# Recognition of an SCP2 domain protein by an antibody Fv

The target is an SCP2 sterol-binding domain-containing protein from a Deltaproteobacteria bacterium, and the sequence may cover only one domain.

Target sequence: MLGDTKAKGGKKLMSVSTPREFMVDVLPAKLNADPARLAGLDVSILLNIKGDEGGDWVIRIKEQKVEVYEGEIDKPTINIKIKDSDYVKLVNGELSGPRAFMTGKLKFKGDMSAALKLQKLGII

Starting Fv: VH: EVQLQQSGPELVKPGASVKMSCKASGYTFTEHLMHWVKQKPGQGLEWIGFISPKSGNTKYNEKFKGKATLTSDKSSSTAYMELSSLTSKDSAVYYCARDSGPKFALDYWGQGTTLTVSS VL: DVLMTQTPLSLPVSLGDQASISCRSSQSLSPFDGEPLLEWYLQKPGQSPKLLIYKASNRFSGVPDRFSGSGSGTDFTLKISRVEAEDLGVYYCFQSRFSPRTFGGGTKLEIK

Modelled complex:
């Protein structure tokens, strides 16, 4: 957004143009708005987002706190790979996580139950 | 202790290329992006870009696309910057700096490599 | 590109004085509900820059508590409560919210 704006034109909620806009401006605010949903989680996620608007992003959830940053981590709980345009569609609700996975647009290494939790949190 | 040791000063002719190095120690090289920063004599700082040593991915300030090429070698924990088609405008001190990750900051810097481009 | 404007360009002080340095950005550096992505660096003569403050107000490890940062949105301030000789040099603000990342023009802290 966050440039959202009123009215109009718009998109109103959670509609982003780039992965960076989501990672910096949306995701931390979304997760921190309801810390109870983070209870019991101790996970690290590495998102390798391909394309000119992509990047390597780390999401660390521990003790009901969230860190999101562009960077690397050697042994993430789950590693996700996706194209920048597909990630934008996914987080805007235009592509579902299950469909992205089934069609090969989203690939991951790690525990399926962790992946499902990330989907419920809106990370994927 | 985190240390970034940069290669020594370079004196080169216009039109040439130079490749300088930044050897990292005291941390896991592949867990941090490496940034490069330019400082012309008597002037401020200018961000060039960064490389991810783990993936090889780079991001560049548009001003430096075509001028700077960032690479790294995991086995030697060394980041490199090559500057091409050198002119006197490229004379500067160049720093490597480690990305802190979650702090969104450049937490440790090398000592700088002085480049002088002279005919 | 986000323009970062520091004032003053030069700040003469006596040792023991309080010093205050301003940095303004052409766009907000504060993500929604997040800490501003603004840093302060000190470059002492003949040395490389060193991180002082990250996310506008957090002191980096080993930085004395006489340094404090504040601000949000587009306006940021670095304060030094009692200037010591080791504090002299050029201070730079730096934003990491937008690509390309950009530095302010610097503020030289020097003895009157």
């Amino acid at each position: 957004m966050l440039g959202d704006t009123k009215a109009k034109g718009g998109k109103k909620l959670m509609s982003v143009s780039t992965p960076r806009e989501f990672m910096v401006d949306v995701l931390p605010a979304k997760l921190n708005a309801d810390p109870a949903r983070l209870a019991g989680l101790d996970v690290s996620i590495l998102l390798n987002i391909k394309g000119d608007e992509g990047g390597d992003w780390v999401i660390r959830i521990k003790e009901q706190k969230v860190e999101v940053y562009e960077g690397e981590i050697d042994k993430p709980t789950i590693n996700i790979k996706i194209k920048d345009s597909d990630y934008v569609k996914l987080v805007n609700g235009e592509l579902s996580g299950p469909r992205a996975f089934m069609t090969g647009k989203l690939k991951f290494k790690g525990d399926m139950s962790a992946a499902l939790k990330l989907q419920k949190l809106g990370i994927i | 202790e985190v240390q970034l040791q940069q290669s020594g000063p370079e004196l080169v002719k216009p039109g040439a290329s130079v490749k300088m190095s930044c050897k990292a120690s005291g941390y896991t090289f592949t867990e941090h992006l490496m940034h490069w920063v330019k400082q012309k004599p008597g002037q401020g700082l200018e961000w060039i870009g960064f490389i991810s040593p783990k993936s090889g991915n780079t991001k560049y300030n548009e001003k430096f696309k075509g001028k700077a090429t960032l690479t790294s070698d995991k086995s030697s924990s060394t980041a490199y910057m090559e500057l091409s088609s050198l002119t006197s405008k490229d004379s500067a001190v160049y720093y490597c700096a480690r990305d802190s990750g979650p702090k969104f900051a450049l937490d440790y810097w090398g000592q700088g490599t002085t480049l002088t481009v002279s005919s | 590109d986000v323009l970062m404007t520091q004032t003053p360009l030069s700040l003469p002080v006596s040792l023991g004085d309080q010093a205050s340095i301003s940095c303004r950005s052409s766009q907000s550096l504060s993500p929604f509900d997040g800490e501003p992505l603004l840093e302060w660096y000190l470059q002492k003569p003949g040395q490389s820059p060193k991180l002082l403050i990250y996310k506008a107000s957090n002191r980096f490890s080993g930085v004395p508590d006489r340094f404090s940062g504040s601000g949000s949105g587009t306006d940021f301030t670095l304060k030094i409560s009692r200037v010591e000789a080791e504090d002299l040099g050029v201070y730079y603000c730096f934003q990491s919210r937008f690509s390309p990342r950009t530095f302010g023009g610097g503020t030289k802290l020097e003895i009157k």

Numbering is sequential along each chain. The site on the target has a helical part, from R20 to N32, and an acidic stretch of strands and loops, where D56, E70, E72 and D74 accompany V68 and Y69. In the starting design, VL meets the helical part and VH the acidic stretch.

All structures and outcomes here are computed predictions, not measurements. Each candidate is made from, and compared with, the incumbent, the best design so far.

## VH K59→D + VL F32→Y

This pair underperforms the starting design in silico. In CDR-H2, K59 forms a salt bridge with target E70 and a hydrogen bond to the G54 backbone. Aspartate keeps neither and is plausibly repelled by the acidic surface. The Fv adopts a different pose, with Y32 of CDR-L1 against target N48, K50 and K81.

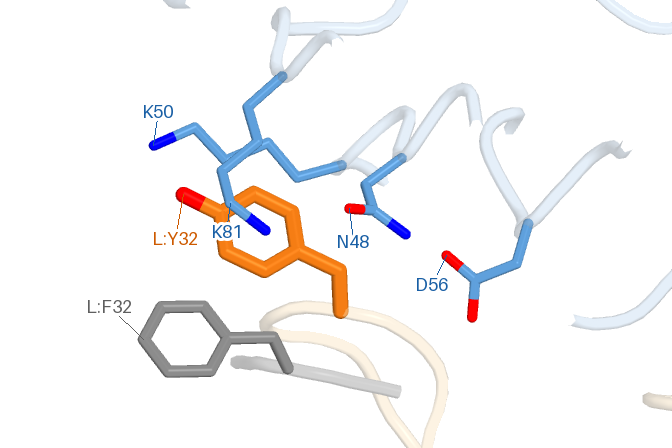
VL F32→Y near target N48, K50, D56 and K81, with the old binder laid onto the new pose (old side chain gray, new orange, target blue). These views use one predicted model apiece and draw its polar contacts as dashes; only those that persist from model to model count as bonds in the text.

## VH T28→H + VH D99→N

Predicted binding is about the same with these substitutions. Position 28 of CDR-H1 has no lasting contact before or after, and position 99 of CDR-H3 only grazes target E70, charged or not.

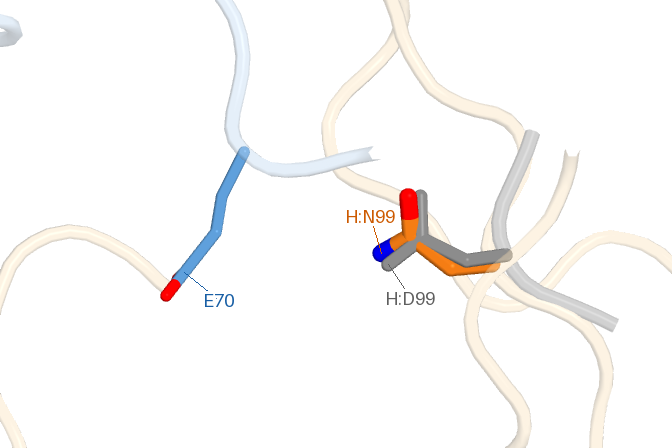
VH D99→N beside target E70.

## VH G101→R + VH F104→L

This CDR-H3 candidate underperforms by a wide margin in silico. In the incumbent, F104 rests on target V68 and Y69, and G101 brushes Y69. The candidate cannot be placed with confidence, so crowding by arginine and lost aromatic packing are only possible explanations.

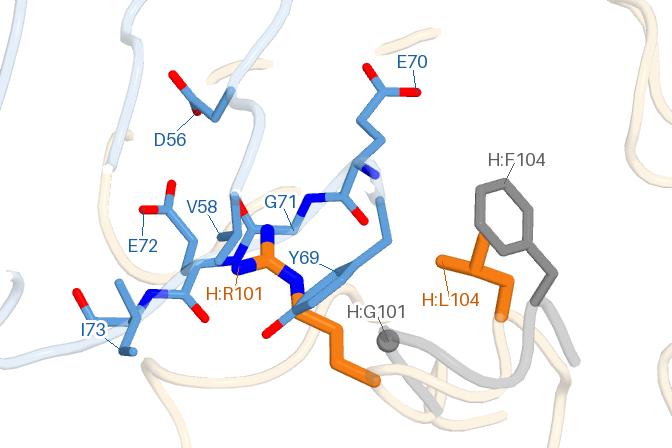
VH G101→R + VH F104→L laid onto the incumbent's pose, near target D56, Y69 and E70.

## VH T30→S

Serine at this CDR-H1 position leaves predicted binding essentially unchanged. It hydrogen-bonds to target D74, where threonine only skims E72 and D74. The bond may merely replace one with water.

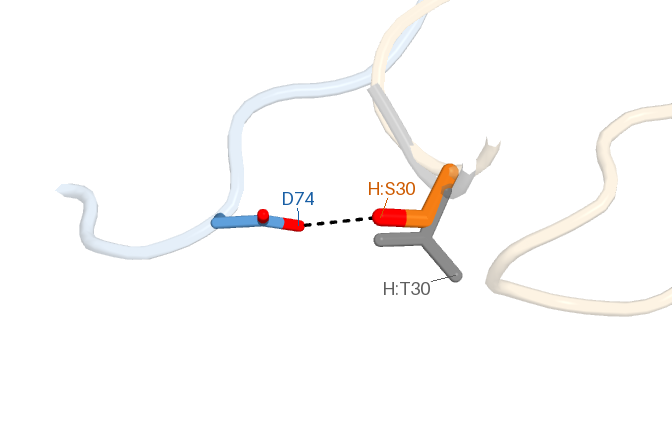
VH T30→S beside target D74.

## VH F50→L + VH S52→R

Predicted binding is weaker with this CDR-H2 pair. Leucine loses the ring's packing against target E70. Arginine trades serine's hydrogen bond to target E72 for salt bridges with D56 and E70, while VH S55 loses its bond to D56. The new charge pairs apparently do not repay the contacts given up.

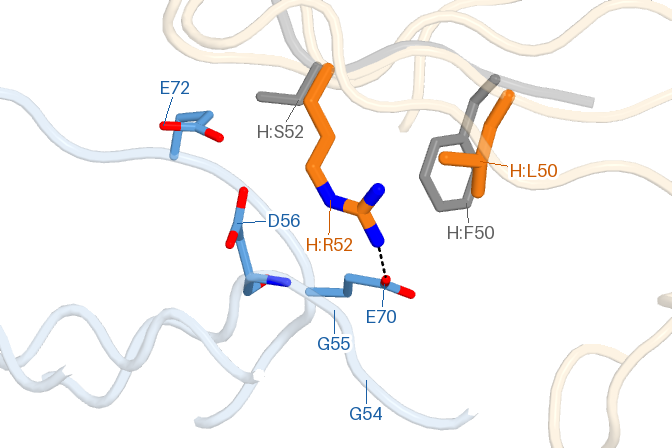
VH F50→L + VH S52→R near target D56, E70 and E72.

## VH E31→Y + VH L33→R

These CDR-H1 substitutions make predicted binding far weaker. Tyrosine replaces a like-charge approach to target D74 with a hydrogen bond. Where leucine lies against target E70 and G71, arginine pairs with E70 and bonds to the D56 backbone. VH K59, however, loses its bridge to E70 and reaches the target D52 backbone. Competition for one carboxylate may contribute, but the contacts hardly explain so large a loss.

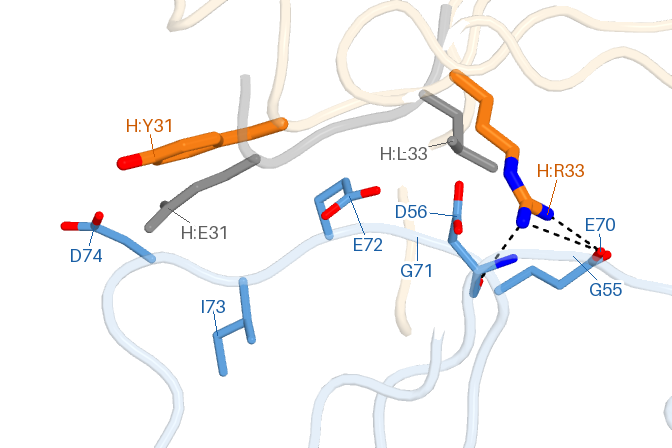
VH E31→Y + VH L33→R near target D56, E70 and D74.

## VH P102→A + VL F32→Y

In silico, this pair is level with the incumbent, still the starting design. Alanine in CDR-H3 keeps proline's contact with target Y69 but not E67. Tyrosine only brushes target D25 and A29, whereas phenylalanine rests on A29. Neither loss seems to matter much.

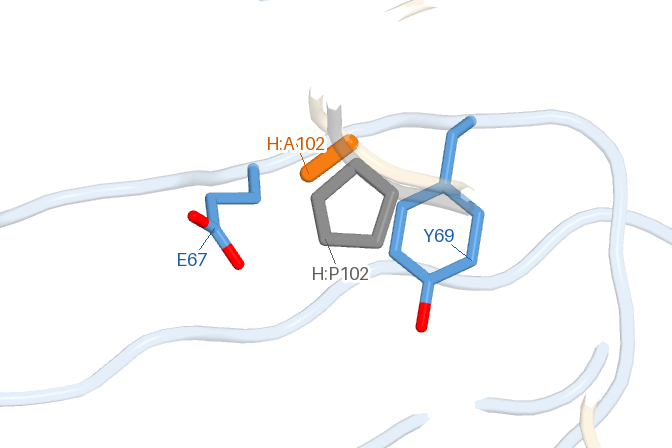
VH P102→A beside target E67 and Y69.

## VH F104→Y + VL D33→N

This candidate outperforms the starting design in silico and becomes the incumbent. Tyrosine preserves the ring's packing against target V68 and Y69 and adds a hydrogen bond to the V68 backbone. In CDR-L1, asparagine gives up contact with target A29 but removes a negative charge facing an acidic partner. Either substitution could account for the gain.

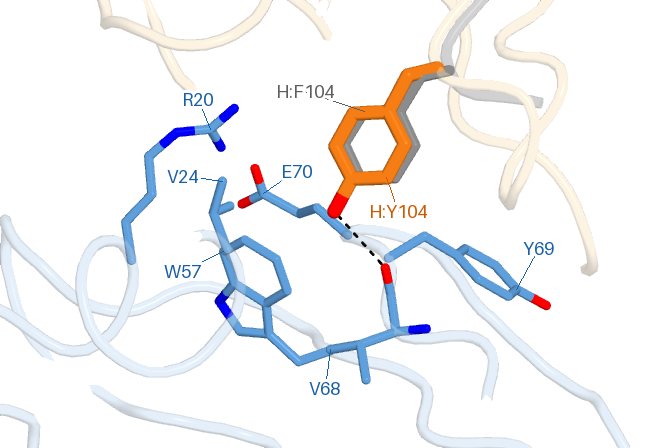
VH F104→Y among target W57, V68, Y69 and E70.

## VL F32→Y + VL S96→L

Together these make no appreciable difference to predicted binding. Tyrosine loosens the packing that F32 has with target M1 and A29. Position 96 of CDR-L3 bonds to target R20 through its own backbone, which leucine does too. VL R101 gains a salt bridge with target E70, without evident net benefit.

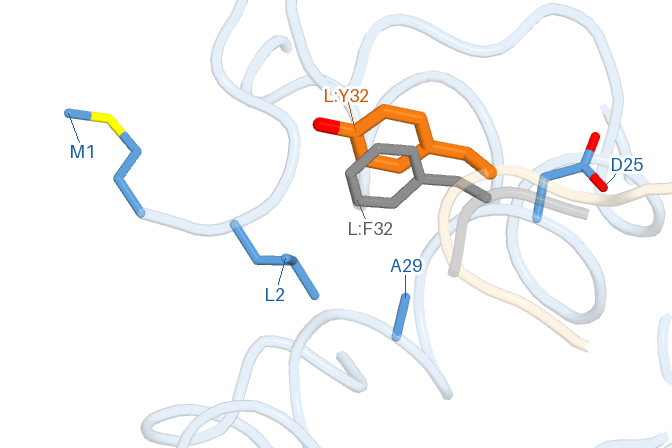
VL F32→Y near target M1, D25 and A29.

## VH L33→A + VL N33→D

Shortening the leucine while restoring the aspartate underperforms in silico. Alanine no longer reaches target E70 and G71, and VH S52 loses its hydrogen bond to E72, although VH S55 and N57 gain contacts. The aspartate scarcely meets target A29. Lost packing, the returning charge or both may be responsible.

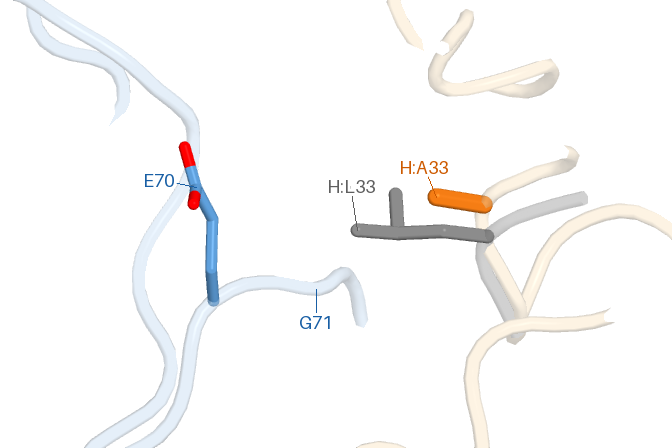
VH L33→A beside target E70 and G71.

## VH K59→N + VL F32→M

Predicted binding is much weaker for this candidate. Methionine retains contact with target A29 but not M1, while asparagine loses both of lysine's links, to target G54 and E70. Since other candidates replace VL F32 at little cost, the missing lysine is the likelier cause.

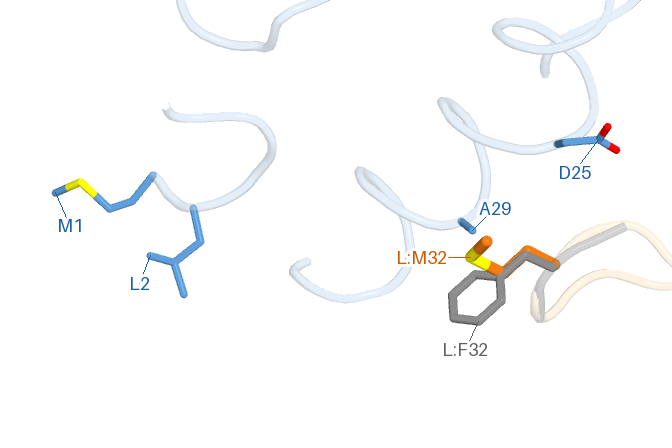
VL F32→M near target M1, D25 and A29.

## VH K54→I + VH Y104→V

With these two branched residues, the design underperforms heavily in silico. Isoleucine in CDR-H2 still lies against target E72 but cannot make lysine's hydrogen bonds to the I73 and D74 backbone. Valine surrenders tyrosine's packing and its bond to target V68, only grazing Y69. VH E31 and VL F32 also lose packing, suggesting a wider loosening.

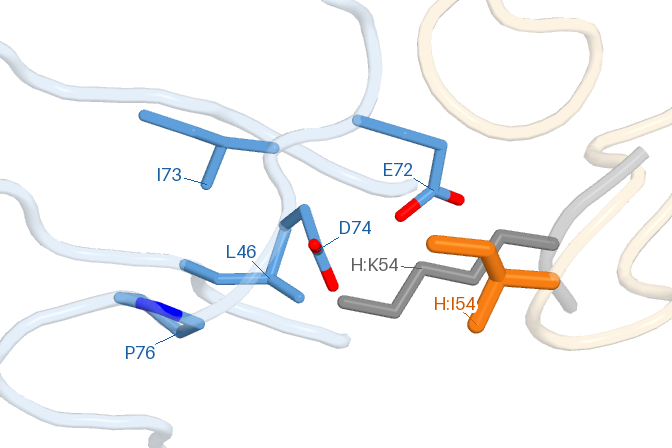
VH K54→I near target E72, I73 and D74.

## VH T30→R + VL F32→D

This pair roughly matches the incumbent in silico and is not kept. Arginine gains a salt bridge with target D74, while aspartate gives up the ring's packing against target M1 and A29. The effects may cancel, or both may be small.

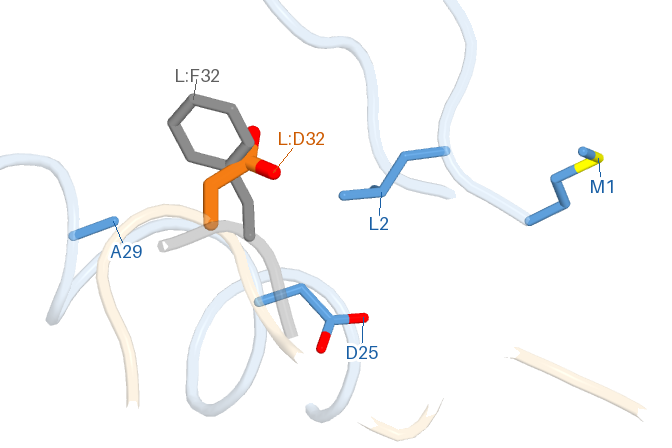
VL F32→D near target M1, D25 and A29.

## VH S52→N

Predicted binding is stronger with asparagine, which is carried forward. It keeps serine's hydrogen bond to target E72 and adds one to D56, while VH K54 gains salt bridges with target E72 and D74. The amide seems long enough to span two carboxylates, yet compact enough to avoid the rearrangement seen in the candidate with arginine here.

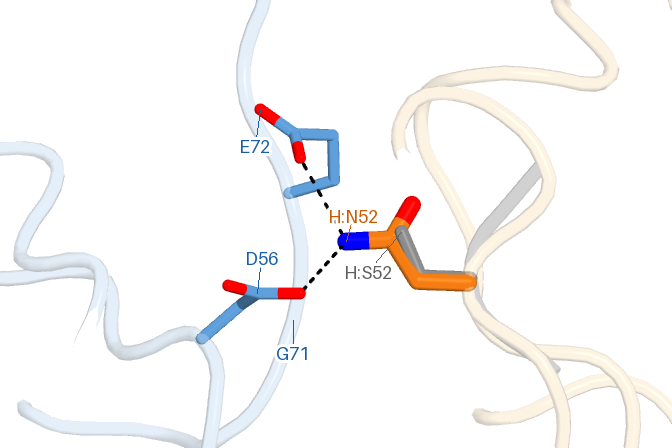
VH S52→N beside target D56, G71 and E72.

## VL S30→T + VL P31→T

The two CDR-L1 threonines outperform the incumbent in silico and are retained. Position 30 still has no steady contact, and T31 touches target V24 and D25 more lightly than proline does. Their neighbours gain: VL F32 bonds through its backbone to target D25 and lies against V26, and VL N33 hydrogen-bonds to target N32. VH K54 loses its bridge to target E72. Removing proline may let the loop settle against the helix, though neither substitution is tested alone.

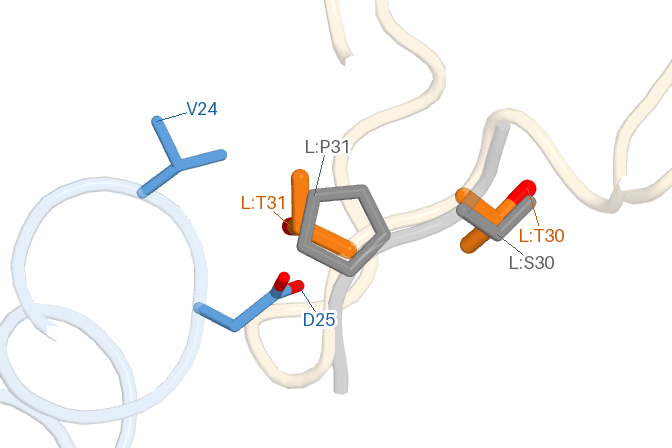
VL S30→T + VL P31→T near target V24 and D25.

## The final design

The best design carries VH S52→N + VH F104→Y + VL S30→T + VL P31→T + VL D33→N. It far outperforms the start in silico, and its interface is predicted with confidence.

Final Fv: VH: EVQLQQSGPELVKPGASVKMSCKASGYTFTEHLMHWVKQKPGQGLEWIGFINPKSGNTKYNEKFKGKATLTSDKSSSTAYMELSSLTSKDSAVYYCARDSGPKYALDYWGQGTTLTVSS VL: DVLMTQTPLSLPVSLGDQASISCRSSQSLTTFNGEPLLEWYLQKPGQSPKLLIYKASNRFSGVPDRFSGSGSGTDFTLKISRVEAEDLGVYYCFQSRFSPRTFGGGTKLEIK

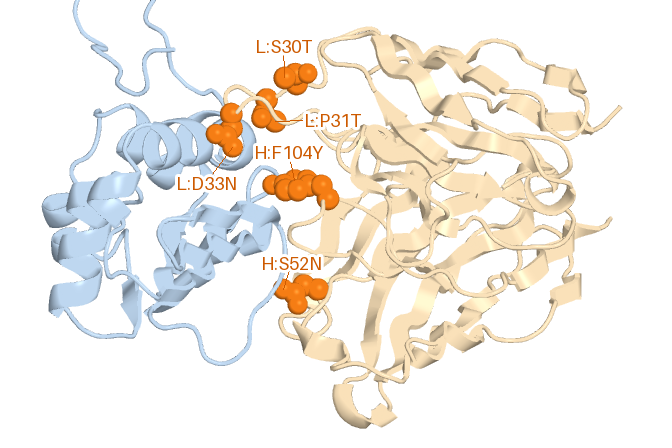
The final complex, with the target pale blue, the binder pale orange and the substituted side chains as orange spheres.

## What this target wants

Along the acidic stretch, the predictions favor well-placed hydrogen-bond donors in VH: N52 spanning target D56 and E72, S55 and N57 at D56, K54 at D74, and K59 at E70. They also favor packing, with VH L33 and F50 against target E70, and a tyrosine at VH 104 that covers target V68 and Y69 and bonds to the backbone.

At the helical part, the favored design pairs VL R97 with target D25 and holds target R20 through the CDR-L3 backbone. CDR-L1 has threonines at 30 and 31 and a neutral amide at 33. The side chains at VH 28, VH 30, VL 32 and VL 96 appear more tolerant.

The predictions disfavor candidates that remove either of those VH lysines, shrink VH 33, 50 or 104, or put arginine at VH 33, 52 or 101, although each warning rests on paired substitutions. Even on this acidic surface, an added salt bridge does not by itself ensure stronger predicted binding.